Substitutions in a nanobody against an Amphritea cofactor biosynthesis domain protein

The target is a dinitrogenase iron-molybdenum cofactor biosynthesis domain-containing protein from Amphritea, possibly just one domain of it. The site spans a loop near the N-terminus, neighbouring strands with several hydrophobic side chains, and the start of a helix.

Target sequence: MKIAVASRDGVTVAEHVGKCKNWIVFQVDTTGASPLAEPHLKMLELITLPKALVFHHYKNDAPHPLASCVALIGASAGEGFVSKTALLGIEAVMTDESDPAQAVRDYLNHQALPIESHLLGDLNTNDGGFFSSEH

Starting nanobody: QVQLVESGGGSVQAGGSLRLSCAASGYTSSIIGIAWFRQAPGKGDERVAVISEVFDYTNYADSVKGRFTISQDNAKNTVYLQMNSLKPEDTALYYCASRVFDPGDDGNLNWGQGTQVTVSS

Backbone model:
Amino acid sequence: MKIAVASRDGVTVAEHVGKCKNWIVFQVDTTGASPLAEPHLKMLELITLPKALVFHHYKNDAPHPLASCVALIGASAGEGFVSKTALLGIEAVMTDESDPAQAVRDYLNHQALPIESHLLGDLNTNDGGFFSSEH
Amino acid sequence: QVQLVESGGGSVQAGGSLRLSCAASGYTSSIIGIAWFRQAPGKGDERVAVISEVFDYTNYADSVKGRFTISQDNAKNTVYLQMNSLKPEDTALYYCASRVFDPGDDGNLNWGQGTQVTVSS
């Protein structure tokens, strides 16, 4: 599966991802390891979006280069980014992690949380966790 | 295996200047970006300056804008941080990190060991 991280500088995770043109695409392979092995992570490609395909400008009227990703990761985003990614069937993920590769690992680790932790997270509304993957 | 070696640190009086170097070696592809970080005593890491020729991007932390300049010399595979008008609060361990695009690599950041900068009032 593919996960992309917004990065203006190629080193750190970008804020305001709807205005970001530069993305690092990671390939994640969960097969062929031991049953409890960590996923294999590889940098697959670097994408610089054309202006019309930067999410701030994107009108969901053309194929998107990131449409094959299951998640897009950044440090912050507006409602427009979240709406446009939802229309593509892509999860919008916000992180406090500054390293793109570690942000991907953090996302995958939250997907692997025990069921009991997932159920406890359902006890209260979490207004700070927009599109949280803790189900 | 990418190696980063910082140099140019030292002690200087407030208002002085230093030039740090980050020399990169041990890669066969291109560097996506190089950033300078600093860690002051009792504080977390701060990204000070960043340059990416691949992404055509340069930026600075607000605390150093107008005083620090990042530049890259591709012939020497070296990134420089020119630090002018230094203040005591710039005292920190300065280190660089890079990301290299080698297909099939896990994309981990490569870190240097750091060079100490001390600014006395």

All structures and outcomes here are computational predictions, untested by experiment. Numbering is sequential along each chain and follows no antibody scheme.

At the start, the binder's CDR1, CDR2 and framework Arg47 surround the target loop from Arg8 to Thr12. CDR3 lies along the target strand from Met43 to Leu46 and reaches target Asp99 and Arg105. Each round modifies the running best, initially this design.

Round 1 makes Gly104Tyr in CDR3, which is predicted to be tolerated, with no real change in rank. The glycine only grazes target Lys42, and the tyrosine finds no lasting partner, so the starting design stays.

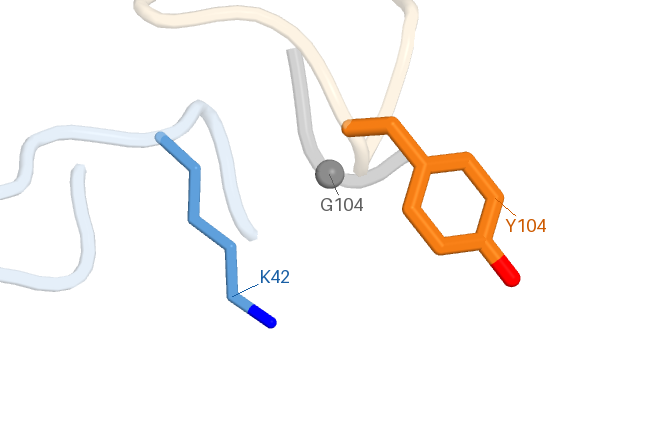
Gly104Tyr near target Lys42, with the old residue in gray, the new one in orange and target residues in blue. These views use one predicted model apiece and draw its polar contacts as dashes; the description keeps to bonds found in a majority of the models.

In round 2, Ile34Asn/Gly104Leu ranks better and becomes the running best. In CDR1, residue 34 just brushes target Val11 both before and after, while binder Leu104 has no persistent target contact. The contacts do not explain the gain, and neither substitution can be credited alone.

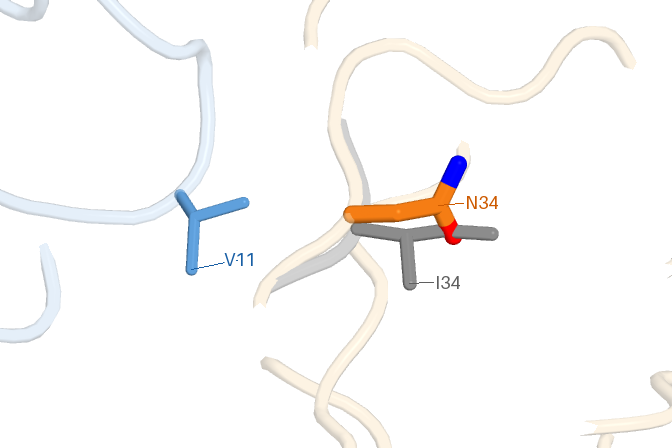
Ile34Asn beside target Val11, with the old binder laid onto the new pose.

Round 3, Gly33Arg/Ser52Tyr, is predicted to be severely damaging. Binder Gly33 in CDR1 lightly touches target Asp9, Gly10 and Val11, and Ser52 in CDR2 rests on that same aspartate. The variant cannot be placed reliably. There is probably little room for large side chains so close to the loop, though either change could be responsible.

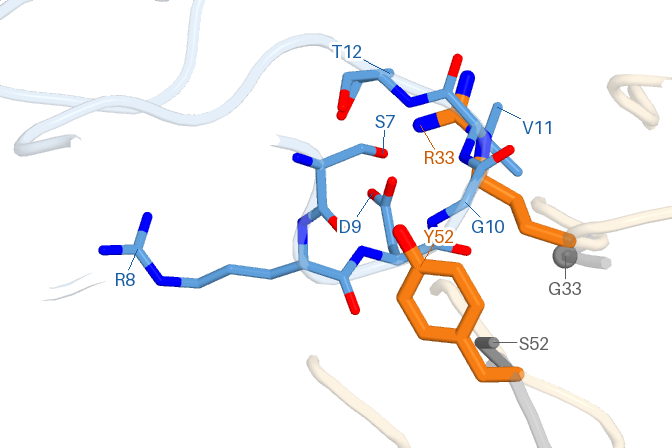
Gly33Arg/Ser52Tyr laid onto the earlier pose, beside target Ser7 through Thr12.

With Arg99Tyr/Phe101Met in round 4, the rank is essentially unchanged, and the pair is not kept. In CDR3, Arg99 forms a salt bridge with target Asp99 and hydrogen bonds to the backbone of target Gly10 and Val11. Tyrosine instead bonds to the backbone of target Ala101 and lies against Val11, Met43 and Pro100. Binder Met101 keeps target Met43 but gives up Leu44 and Glu45. Elsewhere, binder Val54 and Leu109 gain contacts and Ser52 loses its hold, so gains and losses may cancel.

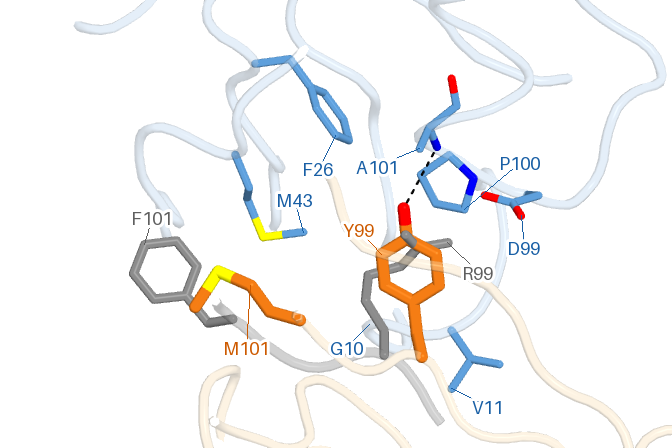
Arg99Tyr/Phe101Met among target Gly10, Val11, Met43, Asp99 and Ala101.

Round 5 tries Arg99Phe alone, and predicted affinity is far lower. No dependable binding geometry emerges. Phenylalanine can supply neither the arginine's salt bridge nor its hydrogen bonds. Comparison with tyrosine suggests that this spot needs a polar tip, although the tyrosine came with a second substitution.

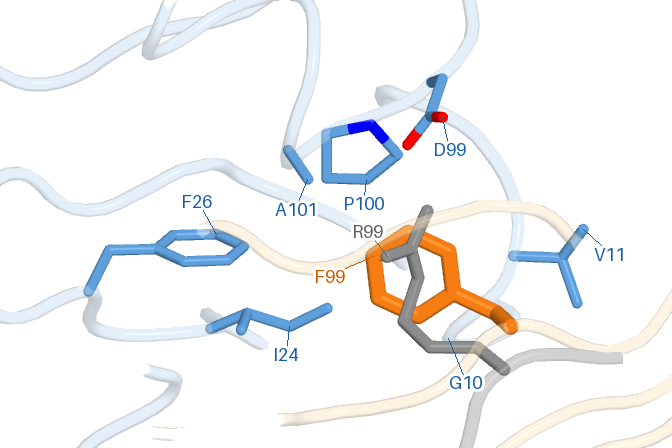
Arg99Phe laid onto the earlier pose, near target Gly10, Val11 and Asp99.

The round 6 variant, Ser29Asp/Asp106Val, is expected to be a stronger binder and is carried forward. Residue 29 in CDR1 has no stable target contact in either form. In CDR3, Asp106 makes a salt bridge with target Arg105. Valine gives this up but keeps the backbone hydrogen bond to that arginine, nestles against target Phe26, Leu41, Lys42 and Met43, and pairs its backbone with that of Leu41. Binder Asp102 also gains a backbone pairing with target Met43, while binder Arg99 rearranges its loop contacts. Covering this hydrophobic patch and bonding along the strand plausibly explain the gain, though the valine is never tested alone.

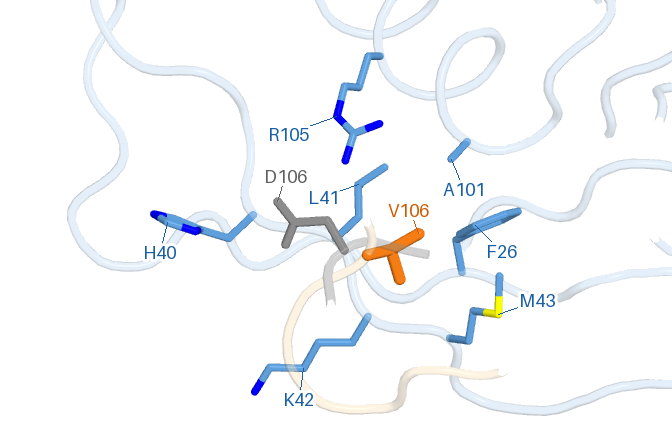
Asp106Val with target Phe26, Leu41, Lys42, Met43 and Arg105.

Phe55His, in round 7, ranks far lower. This CDR2 phenylalanine lies against target Gly10, Asn22, Ile24 and Leu46, whereas histidine touches Arg8, Asp9 and Asn22. The smaller, more polar ring seems a poor partner for the target's isoleucine and leucine.

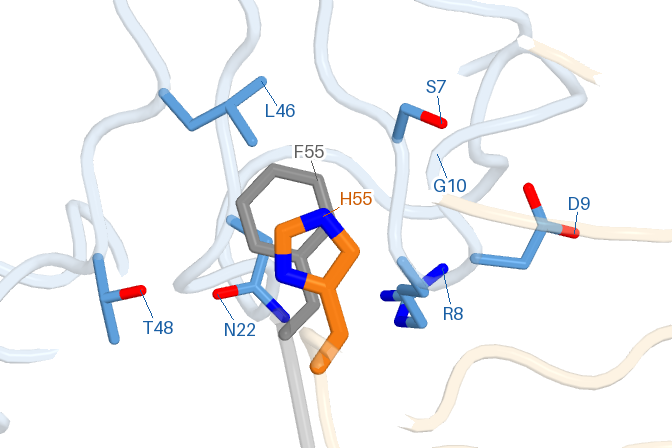
Phe55His with target Arg8, Asp9, Gly10, Asn22 and Leu46.

Round 8 introduces Leu109Lys in CDR3, and the result is expected to be a much weaker binder. Leucine contacts target Val11 and Asp99, with a backbone hydrogen bond to the latter. Lysine keeps only the packing against Asp99 and forms no salt bridge, and backbone hydrogen bonds from binder Asp102 to target Met43 and from binder Val106 to target Arg105 also go. Covering the target valine apparently matters more than offering an opposite charge.

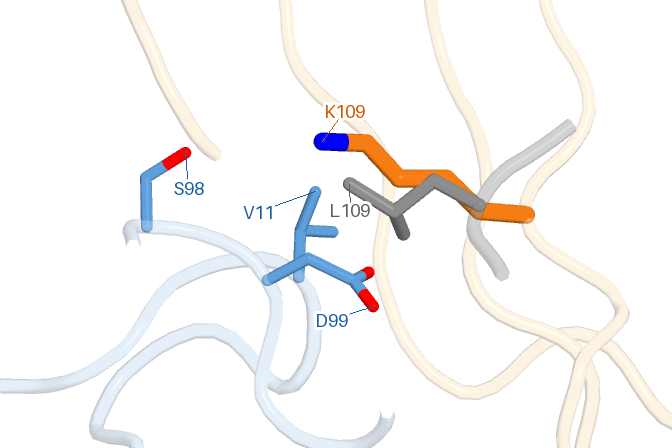
Leu109Lys near target Val11, Ser98 and Asp99.

In round 9, Gly33Val/Tyr57Asn ranks far worse. Tyr57 in CDR2 normally leans on target Arg8 and Asp9, and the variant has no trustworthy placement. Losing that ring, crowding the loop with valine, or both could be the cause.

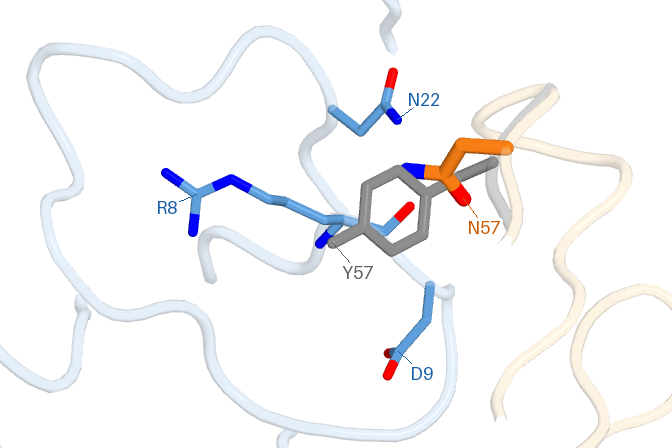
Tyr57Asn laid onto the earlier pose, near target Arg8, Asp9 and Asn22.

For Gly33Ala alone, in round 10, predicted affinity is lower. The new methyl group presses on target Gly10, binder Ser52 loses target Asp9, and binder Arg99 trades packing on target Gly10 and Val11 for hydrogen bonds to their backbone. Even this small side chain appears to disturb the fit, consistent with the arginine and valine variants.

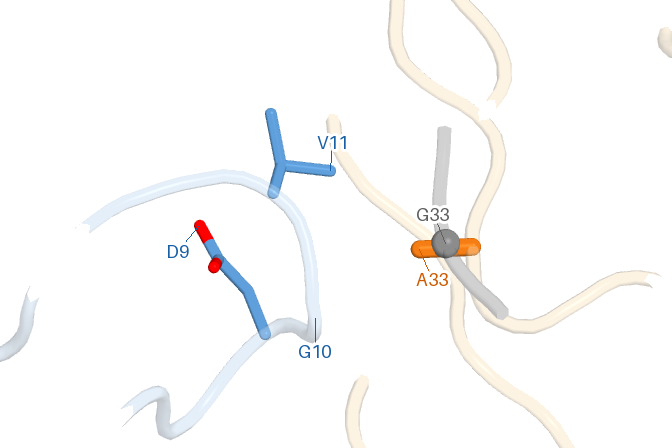
Gly33Ala beside target Asp9, Gly10 and Val11.

Round 11 combines Tyr57Asp/Asn108Tyr and is predicted to be highly damaging. Asn108 in CDR3 hydrogen bonds to target Gln102 and Arg105, but the variant's contacts cannot be read because its position is uncertain. An aspartate near target Asp9 may be repelled, and tyrosine may be too bulky beside the helix.

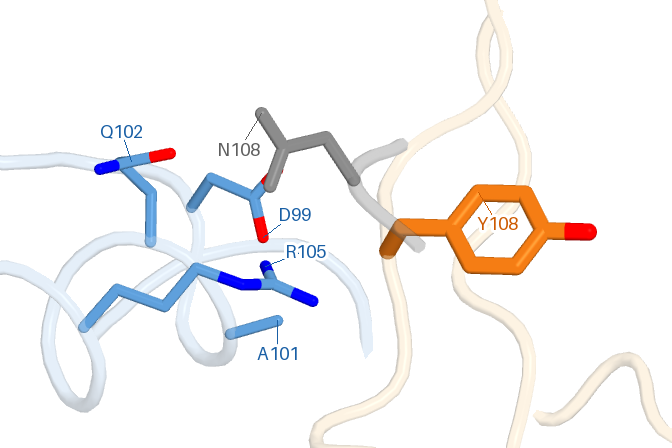
Asn108Tyr laid onto the earlier pose, near target Asp99, Ala101, Gln102 and Arg105.

Ile32Pro/Ala35Asp ranks far lower in round 12. These CDR1 residues sit against target Leu46 and Val11 respectively, and with both replaced no convincing complex forms. Proline could distort CDR1, and aspartate would put a charge against a hydrophobic side chain, but their effects cannot be separated.

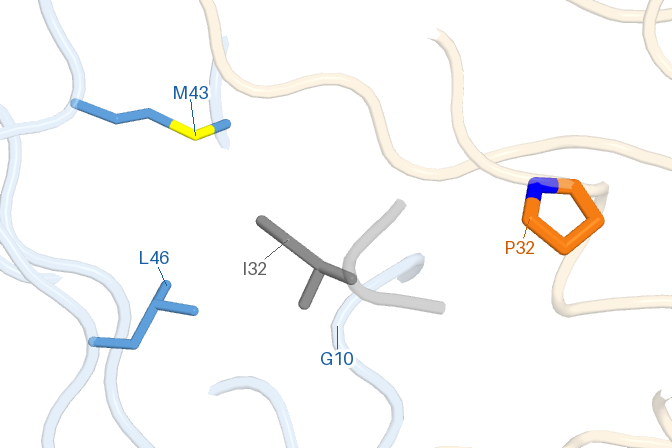
Ile32Pro laid onto the earlier pose, near target Gly10, Met43 and Leu46.

Round 13 makes Asn108Pro, which is predicted to be advantageous and joins the running best. The hydrogen bonds to target Gln102 and Arg105 disappear, and proline merely skims target Asp99, while binder Arg47 gains packing against target Thr12. Those bonds are evidently dispensable. Proline may hold CDR3 in a useful shape, but the contacts alone do not establish why it helps.

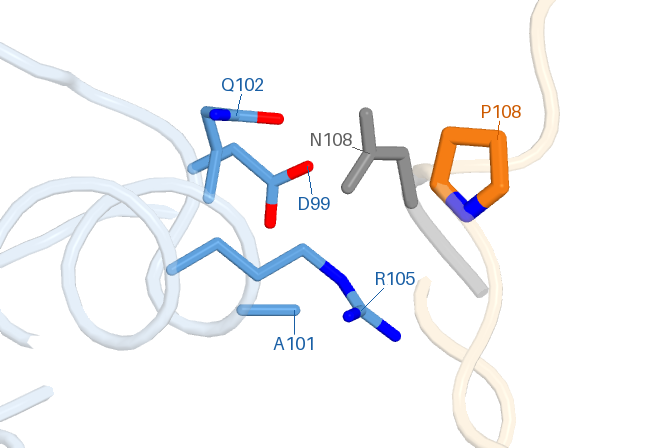
Asn108Pro with target Asp99, Ala101, Gln102 and Arg105.

In round 14, Phe101Leu ranks worse. The ring spans target Met43, Leu44, Glu45 and Leu46, while leucine reaches only Met43. Binder Asp102 loses its backbone pairing, and binder Arg47 its new packing. Reduced coverage of the strand is a likely cost. Methionine had similarly limited reach and was tolerated, but in an earlier design and alongside Arg99Tyr, which may have compensated.

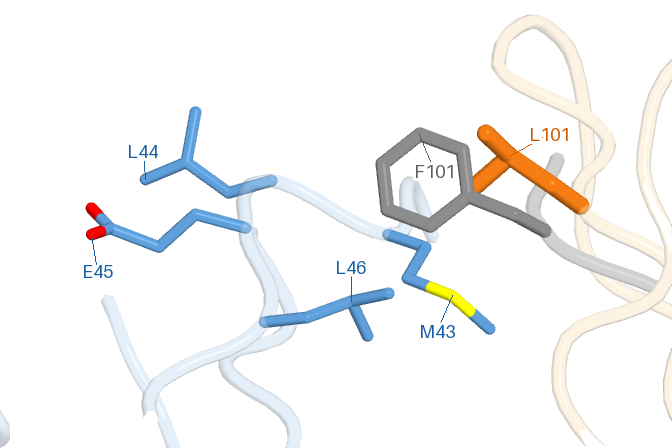
Phe101Leu along target Met43 through Leu46.

Predicted affinity is much lower with Phe55Gln/Leu104Arg in round 15. Glutamine bonds to the backbone of target Ser7 and stays against Asn22, but leaves Arg8, Gly10, Ile24 and Leu46. Binder residue 104 only grazes target Leu41 and Lys42 either way. The resemblance to Phe55His points to lost hydrophobic contact, without excluding a cost from the arginine.

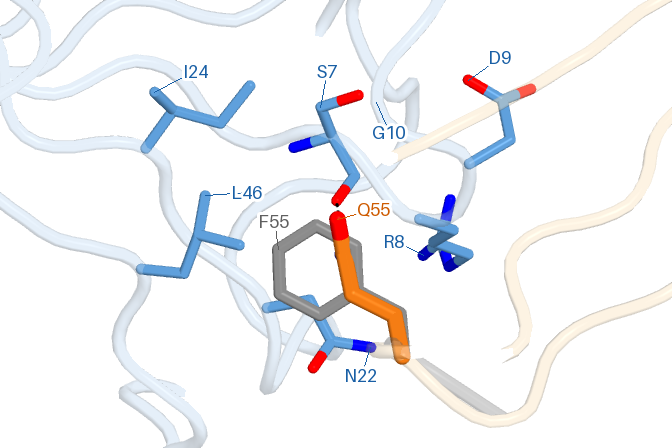
Phe55Gln with target Ser7 through Gly10, Asn22, Ile24 and Leu46.

Round 16, Tyr57Asn/Phe101Val, ranks far worse. Asparagine replaces the tyrosine's packing with a hydrogen bond to the backbone of target Arg8, and valine retains only target Met43. The nanobody shifts: its Phe37 and Val50 pick up contacts, but its Ile32, Phe55 and Arg99 lose target Leu46, Ile24 and Gly10 respectively. Together, the two replaced rings probably help set its orientation.

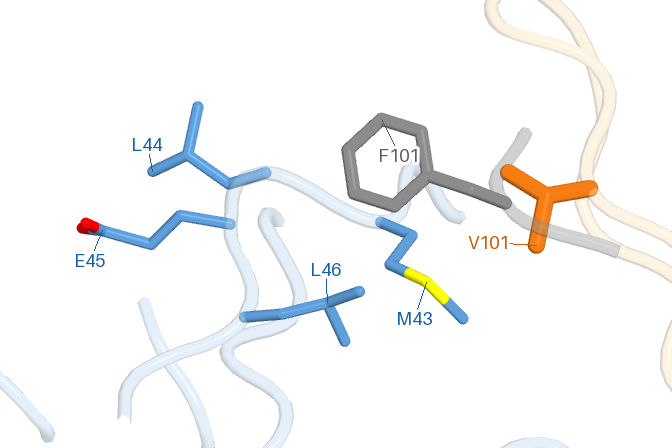
Phe101Val along target Met43 through Leu46.

The best design overall comes from round 13 and carries Ser29Asp/Ile34Asn/Gly104Leu/Asp106Val/Asn108Pro. It ranks far better than the start, and its interface is predicted with confidence.

Its sequence: QVQLVESGGGSVQAGGSLRLSCAASGYTDSIIGNAWFRQAPGKGDERVAVISEVFDYTNYADSVKGRFTISQDNAKNTVYLQMNSLKPEDTALYYCASRVFDPLDVGPLNWGQGTQVTVSS

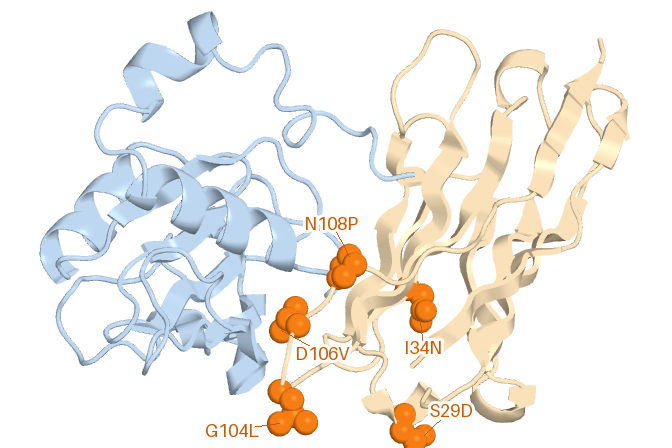
The whole final complex, with the target in pale blue, the binder in pale orange and side chains that differ from the start as orange spheres.

Against this target, the predictions favor hydrophobic cover for the strands. That means binder Phe55 over target Ile24 and Leu46, binder Phe101 along target Met43 to Leu46, and probably a compact nonpolar residue such as valine at binder position 106, with backbone pairing from positions 102 and 106. At the target's N-terminal loop they favor a close fit, with glycine at binder position 33 and leucine at 109. Binder Ile32, Ala35, Ser52 and Tyr57 also look worth keeping, though they were changed only in pairs, and the salt bridge from binder Arg47 to target Asp9 was never probed. Binder position 99 seems to need a large side chain that can hydrogen bond, 108 suits proline, and 104 contributes little direct contact. The changes to avoid are added bulk against the loop, polar or charged replacements at hydrophobic contacts, and trimming the aromatic rings that carry the interface.